# Nanobody design against a Microgenomates plasmid stabilization system protein

The target is a plasmid stabilization system protein from the Microgenomates group, possibly a single domain of it: MRITPSTQFDEDLENLSKKDNILLKRVIKTLSLLGENPRHPSLRLHKLIVEGVHSVSVTMKVRIIFRIRNNEAILLRIGNHDEVY

The starting binder is a nanobody (VHH): DVQLVESGGGLVQAGGSLRLSCAASGFTFSKAVMYWGRQAPGKGREWVSGILRKGGFTAYASSVKGRFTISRDNAKNTLYLQMNNLKPEDTALYYCVKPSKFTFDDDDDDDPGDYWGQGTQVTVSS

Predicted structure:
Amino acid sequence: MRITPSTQFDEDLENLSKKDNILLKRVIKTLSLLGENPRHPSLRLHKLIVEGVHSVSVTMKVRIIFRIRNNEAILLRIGNHDEVY
Amino acid sequence: DVQLVESGGGLVQAGGSLRLSCAASGFTFSKAVMYWGRQAPGKGREWVSGILRKGGFTAYASSVKGRFTISRDNAKNTLYLQMNNLKPEDTALYYCVKPSKFTFDDDDDDDPGDYWGQGTQVTVSS
């Protein structure tokens, strides 16, 4: 599955990851697994109320929100649990 | 046998540019996430940049964002780092890194088991 970040996702990530390279490494590993096997249990994939929109875990606190279309995951948001739901 | 051979380092004036290459063999390069790491004199190893297997997403340490660009050519089994606007603090031994497979059990970060190349020296004079 192709991974395509949106501008909003990039801004979210920049703001969240200032001085936190560990978060960036985890994001890369999470997206690699998402691209290979979106149903992998470690991702904790959830369908959201908005049709075609899902979330996966990066850490216990941080999730990625994305849309799936045509074997492509378009990354919409990243942030703390209560800020992206 | 994972082999990672970096090249393209050298001595450059501040504000200059260099392009690093890493020739990869001994694994299916097109199926691997790849990183660049570096080690400055007297400091520990730092993660610099990462790229997904197909190059759809890249990430950078805050100290290099906007100046460095990671890329890959899967047909040539080669990883690249374009470094622009180099600063004396970028002086380091730069490593091509194949990370270990991530399992998402408990949110712990895991660096053990990564494969690191021999490194290529980058020296930025002021």

The site centres on a helical stretch of the target, where hydrophobic Leu24, Val27, Ile28 and Leu31 lie among polar Lys25, Lys29, Ser32 and Glu36. Target Ile3, Pro5 and Phe9 extend the nonpolar surface. The binder meets it with all three CDR loops and some framework. Numbering is sequential along each chain and follows no antibody scheme.

All structures and outcomes here are computed, and none is measured. Each variant is made from, and compared with, the best design so far, called the working design.

Variant 1. Binder Leu52 goes to Ile and Ala59 to Phe, both in CDR2. Leu52 packs against target Ile3, Ile28, Leu31 and Ser32, and Ala59 against Ile28. Relative to the working design, the pair lowers predicted affinity. The complex cannot be modelled with confidence. Branching near the backbone at 52 or a bulky ring at 59 may crowd target Ile28.

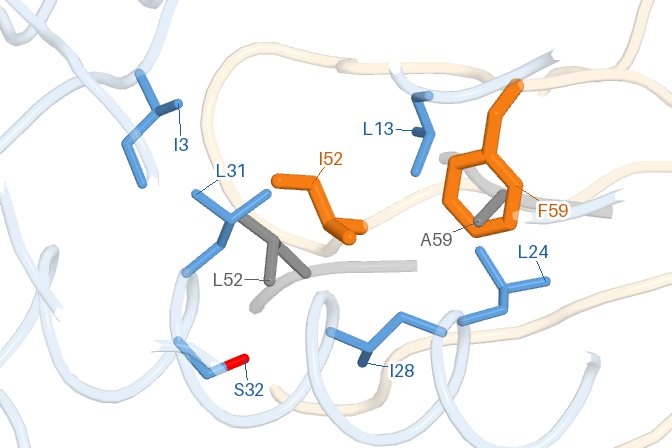
Leu52 to Ile and Ala59 to Phe near target Ile28 and Leu31, with old side chains gray, new ones orange and target residues blue. These views use one predicted model apiece and draw its polar contacts as dashes; some don't hold up in repeat predictions, and the text doesn't count them.

Variant 2. In CDR3, Asp107 goes to Asn and Asp111 to Arg. Asp107 only grazes target Arg26 and Met60, while Asp111 forms a salt bridge with target Lys25. In a word, the prediction is worse. No reliable pose emerges. Replacing acids with a neutral and a positive residue probably suits this basic patch poorly.

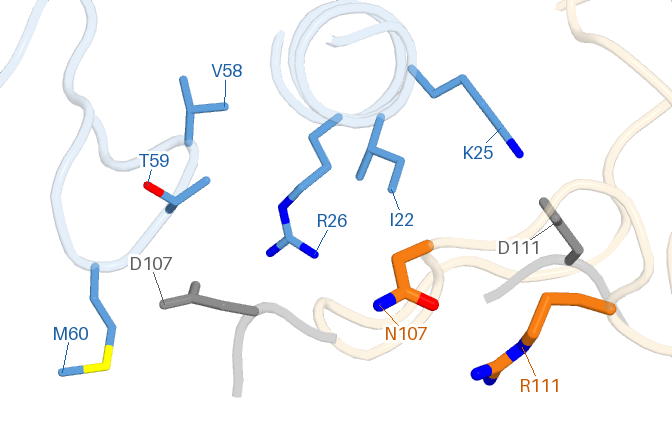
Asp107 to Asn and Asp111 to Arg near target Lys25, Arg26 and Met60.

Variant 3. Val33 in CDR1 goes to Asp, and Phe102 in CDR3 to Tyr. Val33 brushes target Ile28 and Ser32, and Phe102 rests on target Lys29. With both applied, binding is expected to strengthen. Asp33 and binder Arg53 each gain a hydrogen bond to target Ser32, and Tyr102 packs against Lys29 and Ser32. Polar partners for the serine plausibly help, though neither mutation is tested alone. Both enter the working design.

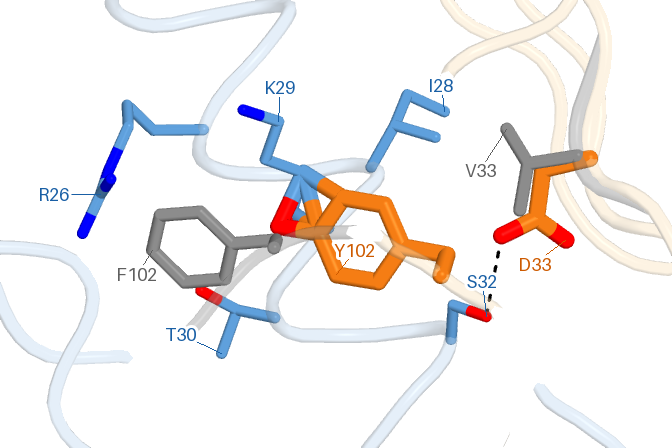
Val33 to Asp and Phe102 to Tyr near target Ile28, Lys29 and Ser32.

Variant 4. Tyr35 in CDR1 goes to Phe, and Gly50 in CDR2 to Asn. Tyr35 packs against target Lys25 and hydrogen-bonds to it, while Gly50 just reaches target Ile28. The binder is predicted to be much looser than the working design. Its placement is uncertain. Losing the tyrosine hydroxyl, or adding a polar side chain beside the isoleucine, could be responsible.

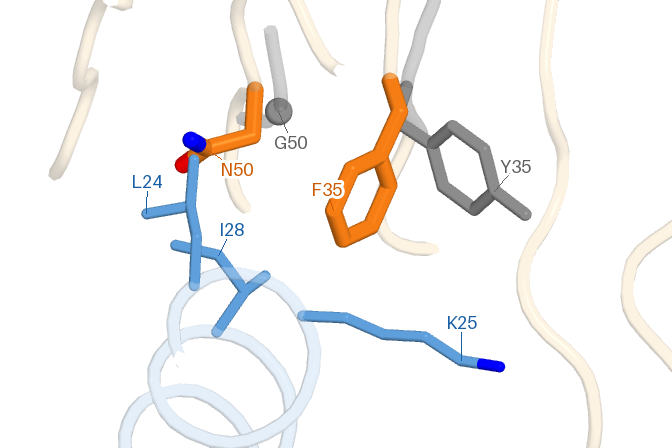
Tyr35 to Phe and Gly50 to Asn near target Leu24, Lys25 and Ile28.

Variant 5. Phe57 in CDR2 goes to Met, and Asp108 in CDR3 to Ser. Phe57 covers target Pro5, Phe9, Val27, Ile28 and Leu31, whereas Asp108 has no lasting contact. If these mutations are introduced, modelled binding weakens sharply. No dependable complex results. The likelier cause is that flexible methionine cannot replace a flat ring on this hydrophobic patch.

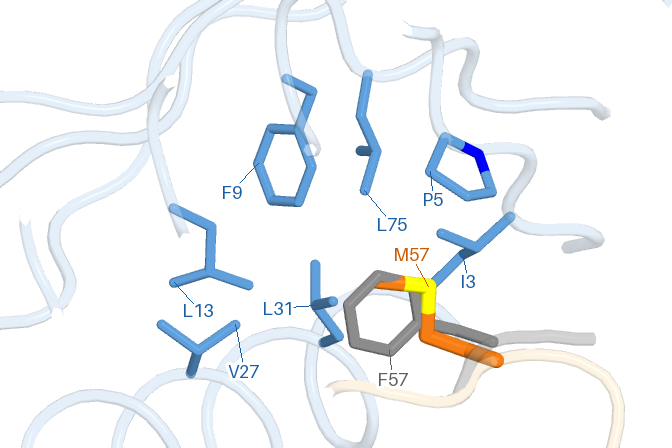
Phe57 to Met near target Pro5, Phe9, Val27 and Leu31.

Variant 6. Phe104 in CDR3, which makes no consistent contact with the target, goes to Leu. This variant's computed binding is on par with the working design's. Leu104 packs against target Leu33, Ser42 and Leu43, but these peripheral contacts apparently add little. Phe104 stays.

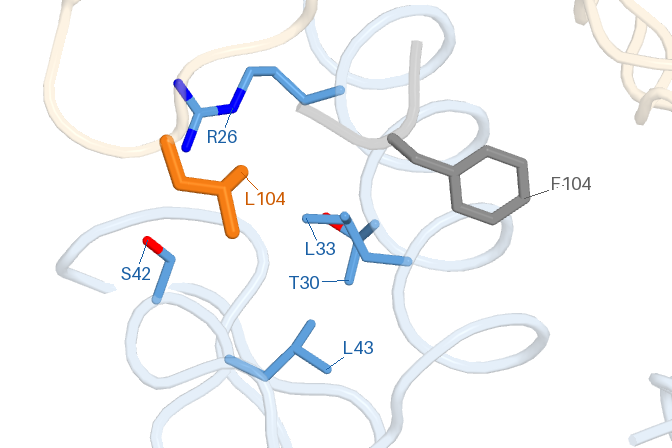
Phe104 to Leu near target Leu33, Ser42 and Leu43.

Variant 7. Arg53 in CDR2 goes to Ile, and Phe104 to Gly. Arg53 hydrogen-bonds to target Ser32 and lies against Glu36, while Phe104 has no stable partner. Against the working design, predicted affinity falls. Ile53 scarcely reaches Glu36 and Gly104 makes no regular contact, though binder Lys65 now packs against target Glu14. A nonpolar residue at 53 seems ill suited to its polar neighbours.

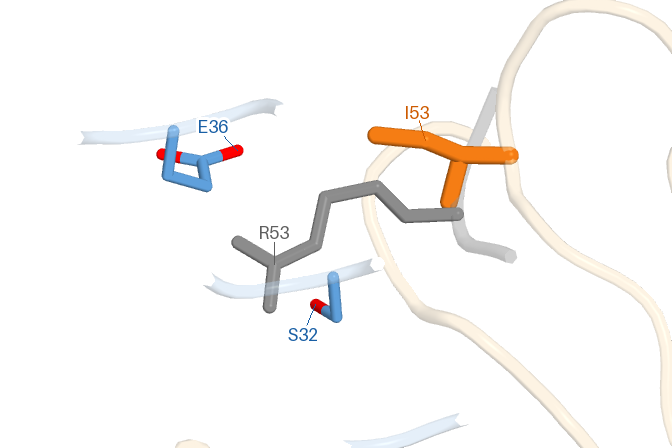
Arg53 to Ile near target Ser32 and Glu36.

Variant 8. Phe57, which sits on target Pro5, Phe9, Val27, Ile28 and Leu31, goes to Tyr. The predicted verdict is far better. Tyr57 covers much the same patch, exchanging Val27 for Ile3. In the framework, binder Trp47 trades target Leu24 for Asn21 and Ile22, Ser62 meets target Lys18, and Lys65 loses its salt bridge to target Glu14. The hydroxyl shows no hydrogen bond of its own, so the gain may come from a better seating of the whole binder. Tyr57 is carried forward.

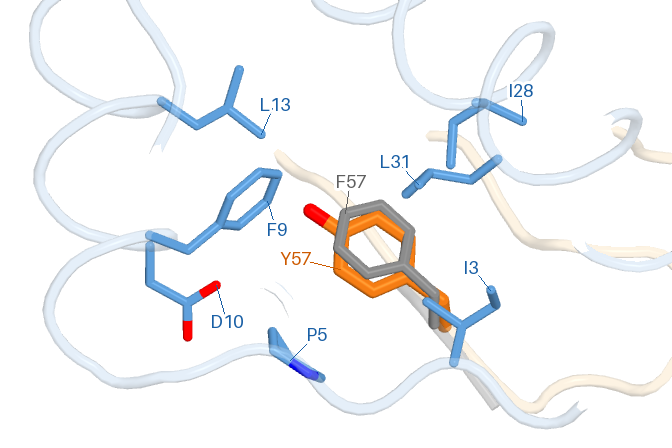
Phe57 to Tyr near target Ile3, Pro5, Phe9, Ile28 and Leu31.

Variant 9. Asp33 goes to Tyr, and Phe104 to Ile. Asp33 packs against target Ile28 and hydrogen-bonds to Ser32, and Phe104 now touches target Ser42. With these in place, binding is expected to weaken greatly. The model finds no convincing pose. Since position 104 accepts leucine, suspicion falls on a large ring displacing the small acid at 33.

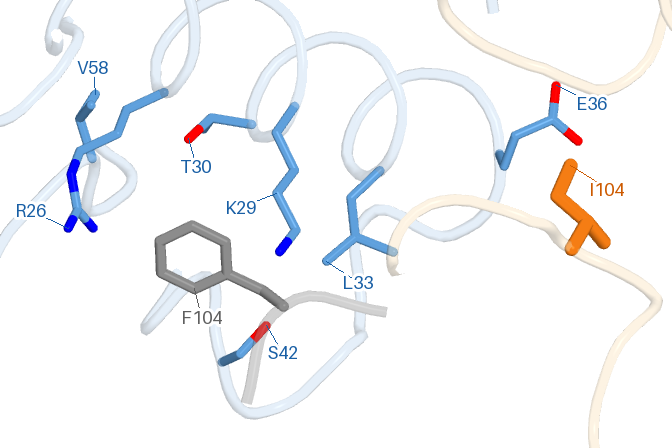
Phe104 to Ile near target Lys29, Leu33 and Ser42.

Variant 10. Gly56 in CDR2 goes to Leu, and Asp114 in CDR3 to Pro. Gly56 lightly touches target Ile3, and Asp114 forms a salt bridge with target Lys25. The computed result is a much looser binder. It has no well-defined position on the target. Proline cannot keep the salt bridge, and either mutation could distort its loop.

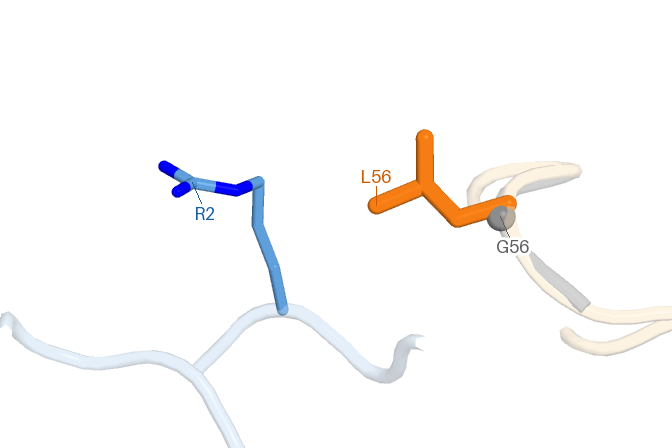
Gly56 to Leu near target Arg2.

Variant 11. Ile51 in CDR2 goes to Lys, and Thr103 in CDR3 to Met. The old residues make marginal contact with target Ile28 and Lys29, respectively. If both are introduced, predicted binding stays about the same. Lys51 remains marginal, Met103 packs against target Leu33, and binder Arg53 gains a salt bridge to target Glu36. As in variant 6, reaching Leu33 brings no evident benefit, and neither mutation is kept.

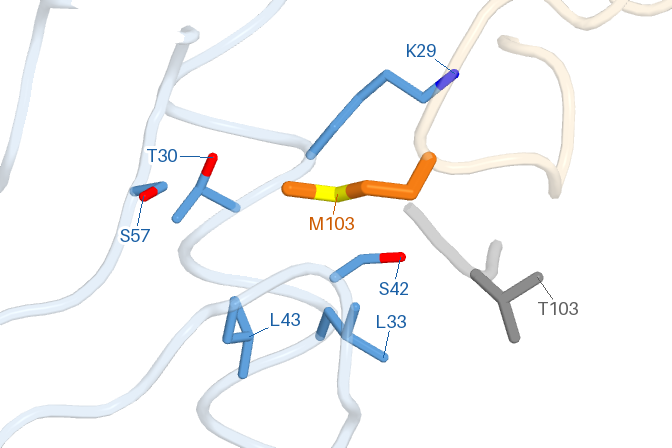
Thr103 to Met near target Lys29 and Leu33.

Variant 12. Gly50 goes to Arg, and Leu52 to Val. Gly50 skims target Leu24 and Ile28, while Leu52 packs against target Ile3, Leu31 and Ser32. Modelled binding is far weaker than the working design's. The binder shifts: Arg50 lies against Leu24 and Ile28, Val52 keeps only Ser32, and binder Tyr35 loses target Lys25 and Ile28. New contacts from binder Arg53 and Lys54 to target Glu36 do not compensate. Arginine probably intrudes on the hydrophobic face, while valine is too short to cover it.

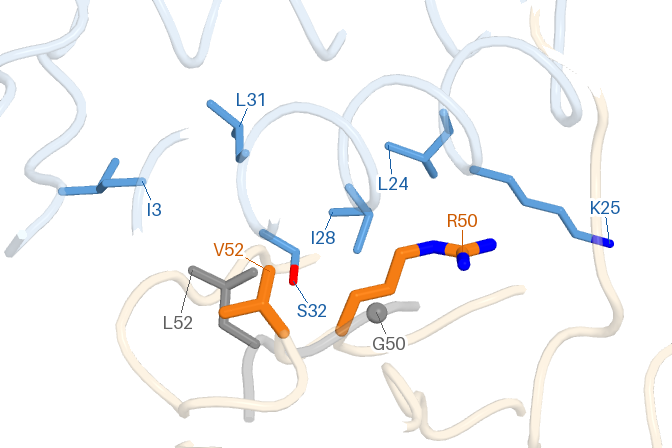
Gly50 to Arg and Leu52 to Val near target Leu24, Ile28, Leu31 and Ser32.

Variant 13. Asp33, which packs against target Ile28 and hydrogen-bonds to Ser32, goes to Asn. This mutation lowers predicted affinity steeply from the working design's level. No trustworthy pose remains. Asparagine is nearly the same size and can also hydrogen-bond, so the carboxylate itself appears to matter, perhaps as a stronger acceptor or because target Lys29 is nearby.

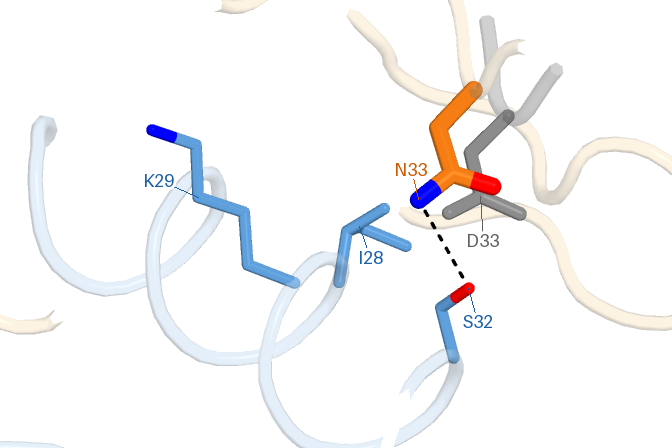
Asp33 to Asn near target Ile28, Lys29 and Ser32.

Variant 14. Tyr57 goes to Ser, and Phe104 to Asn. Tyr57 spans target Ile3, Pro5, Phe9, Ile28 and Leu31, and Phe104 touches target Ser42. In short, the forecast is much worse. The binder cannot be docked with confidence. Serine retains a hydroxyl but no ring, which would leave the hydrophobic patch uncovered, although Asn104 may contribute.

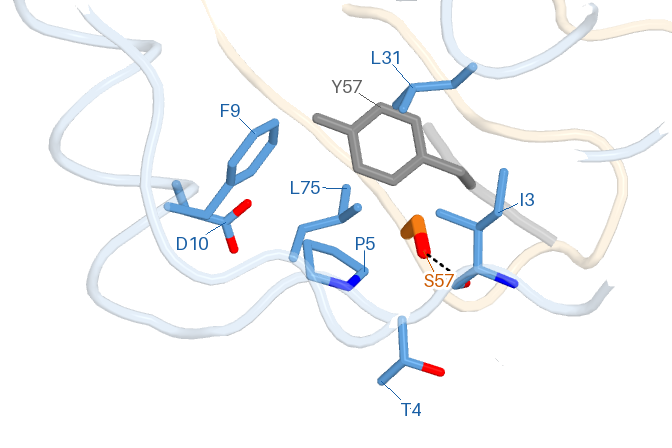
Tyr57 to Ser near target Ile3, Pro5, Phe9 and Leu31.

Variant 15. Arg53 goes to Asn, and Asp108 to Gly. Arg53 hydrogen-bonds to target Ser32 and packs against Glu36, while Asp108 brushes target Lys29. With both applied, binding is expected to weaken greatly. Asn53 hardly meets Glu36, and Gly108 grazes target Ile22 and Arg26. Binder Tyr35 also loses target Ile28 and its hydrogen bond to the Lys25 backbone. Polarity alone seems insufficient at 53, though a more flexible, less acidic CDR3 may share the blame.

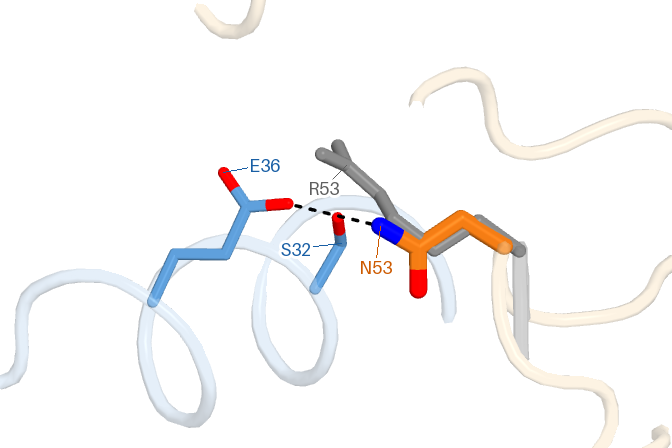
Arg53 to Asn near target Ser32 and Glu36.

Variant 16. In CDR3, Pro99 goes to Gly and Tyr102 returns to Phe. Pro99 has no persistent contact, and Tyr102 by now only skims target Lys29 and Ser32. The binder is predicted to be tighter than the working design. Phe102 packs against target Glu36 and Gly99 stays clear of the target, while binder Tyr35 loses its hydrogen bond to the target Lys25 backbone. Glycine may let the loop settle differently, but the mutations' effects cannot be separated. Both are carried forward.

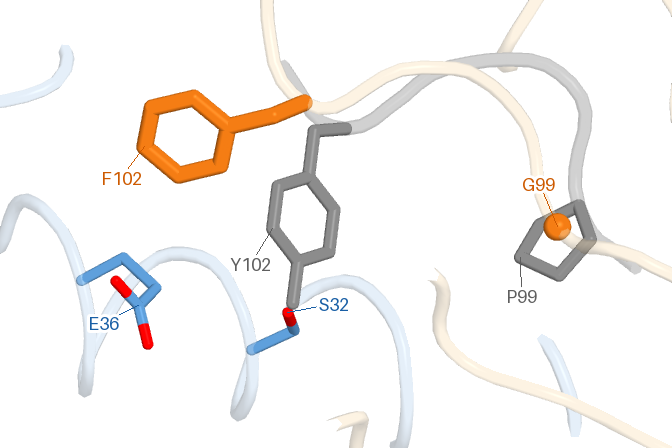
Pro99 to Gly and Tyr102 to Phe near target Ser32 and Glu36.

Variant 17. Leu52 goes to Phe, and Tyr57 to Leu. Leu52 packs against target Ile28, Leu31 and Ser32, and Tyr57 against target Ile3, Pro5, Phe9, Ile28 and Leu31. If the ring and the leucine trade places this way, modelled binding weakens severely. Phe52 keeps only Ser32, and Leu57 only Leu31. Both remain hydrophobic, which suggests that shape matters here as well.

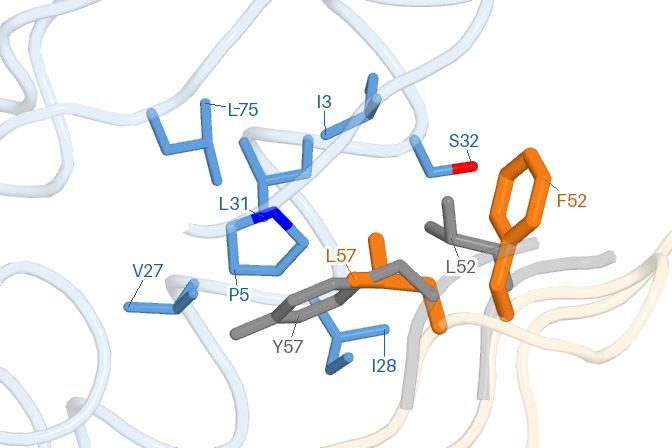
Leu52 to Phe and Tyr57 to Leu near target Ile3, Pro5, Ile28, Leu31 and Ser32.

Variant 18. Tyr57 goes to Trp, and Asp108 to Asn. Tyr57 lies across target Ile3, Pro5, Phe9, Ile28 and Leu31, while Asp108 has no regular partner. Computed binding is weaker than the working design's. Trp57 loses Ile3 but adds target Leu13 and Val27, and Asn108 stays out of steady contact. The contacts do not explain the decline, which could reflect an oversized ring or the lost charge.

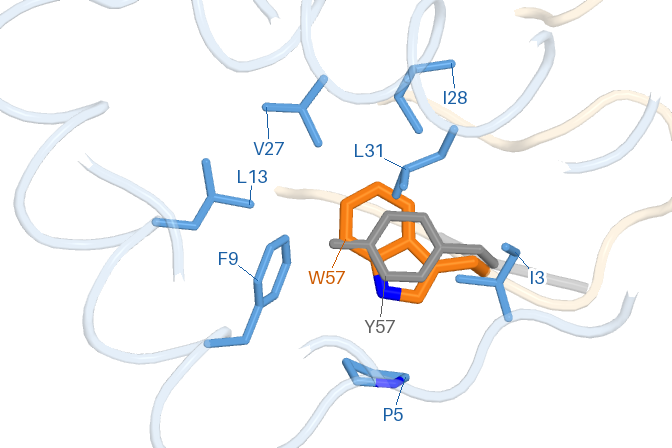
Tyr57 to Trp near target Ile3, Phe9, Leu13 and Val27.

Variant 19. Leu52 goes to Ser, and Arg53 to Ile. Leu52 rests on target Ile28, Leu31 and Ser32, and Arg53 hydrogen-bonds to Ser32 and packs against Glu36. Relative to the working design, predicted affinity drops. Ser52 touches only Ser32. Ile53 packs against Ser32 and Glu36, with a backbone hydrogen bond to the serine, and binder Tyr35 regains its bond to the target Lys25 backbone. These apparently cannot offset the lost hydrophobic cover and positive charge.

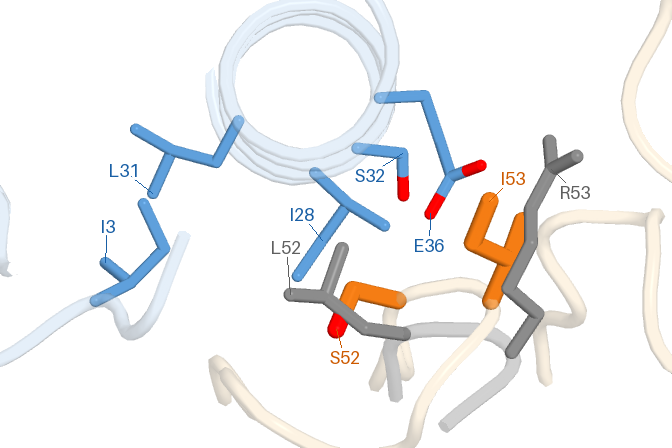
Leu52 to Ser and Arg53 to Ile near target Ile28, Leu31, Ser32 and Glu36.

The best design overall is variant 16: DVQLVESGGGLVQAGGSLRLSCAASGFTFSKADMYWGRQAPGKGREWVSGILRKGGYTAYASSVKGRFTISRDNAKNTLYLQMNNLKPEDTALYYCVKGSKFTFDDDDDDDPGDYWGQGTQVTVSS

It differs from the start by Val33 to Asp, Phe57 to Tyr and Pro99 to Gly. Its interface is modelled with confidence, and its predicted binding is far better than the starting binder's.

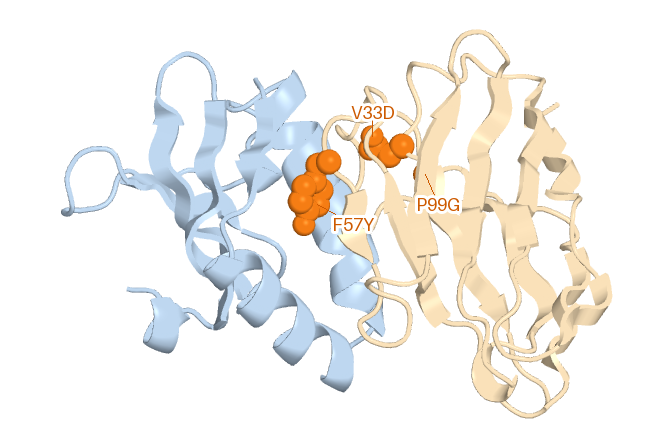
The final complex, with the target pale blue, the binder pale orange and side chains that differ from the start as orange spheres.

The predictions favor a close-fitting hydrophobic cover over target Ile3, Pro5, Phe9, Ile28 and Leu31. Tyrosine at binder position 57 is the best residue tried there, supported by leucine at 52 and small residues at 50 and 59. Binder Tyr35 packs against target Lys25 and Ile28, and framework Trp47 against Asn21, Ile22 and Lys25.

Around this core, the predictions favor matched polar groups: aspartate at binder position 33 for target Ser32, arginine at 53 for Ser32 and Glu36, and acids at 111 and 114 for Lys25, with Asp111 also reaching Lys29. Glycine at 99 together with phenylalanine at 102 suits CDR3, while extra packing from 103 or 104 offers no computed gain.

The models argue against neutralizing Asp33, dropping the ring at 57, replacing Leu52 or Arg53, crowding target Ile28, and stripping acids from CDR3. Only the Asp33 warning rests on a single mutation, and the others are inferred from paired ones.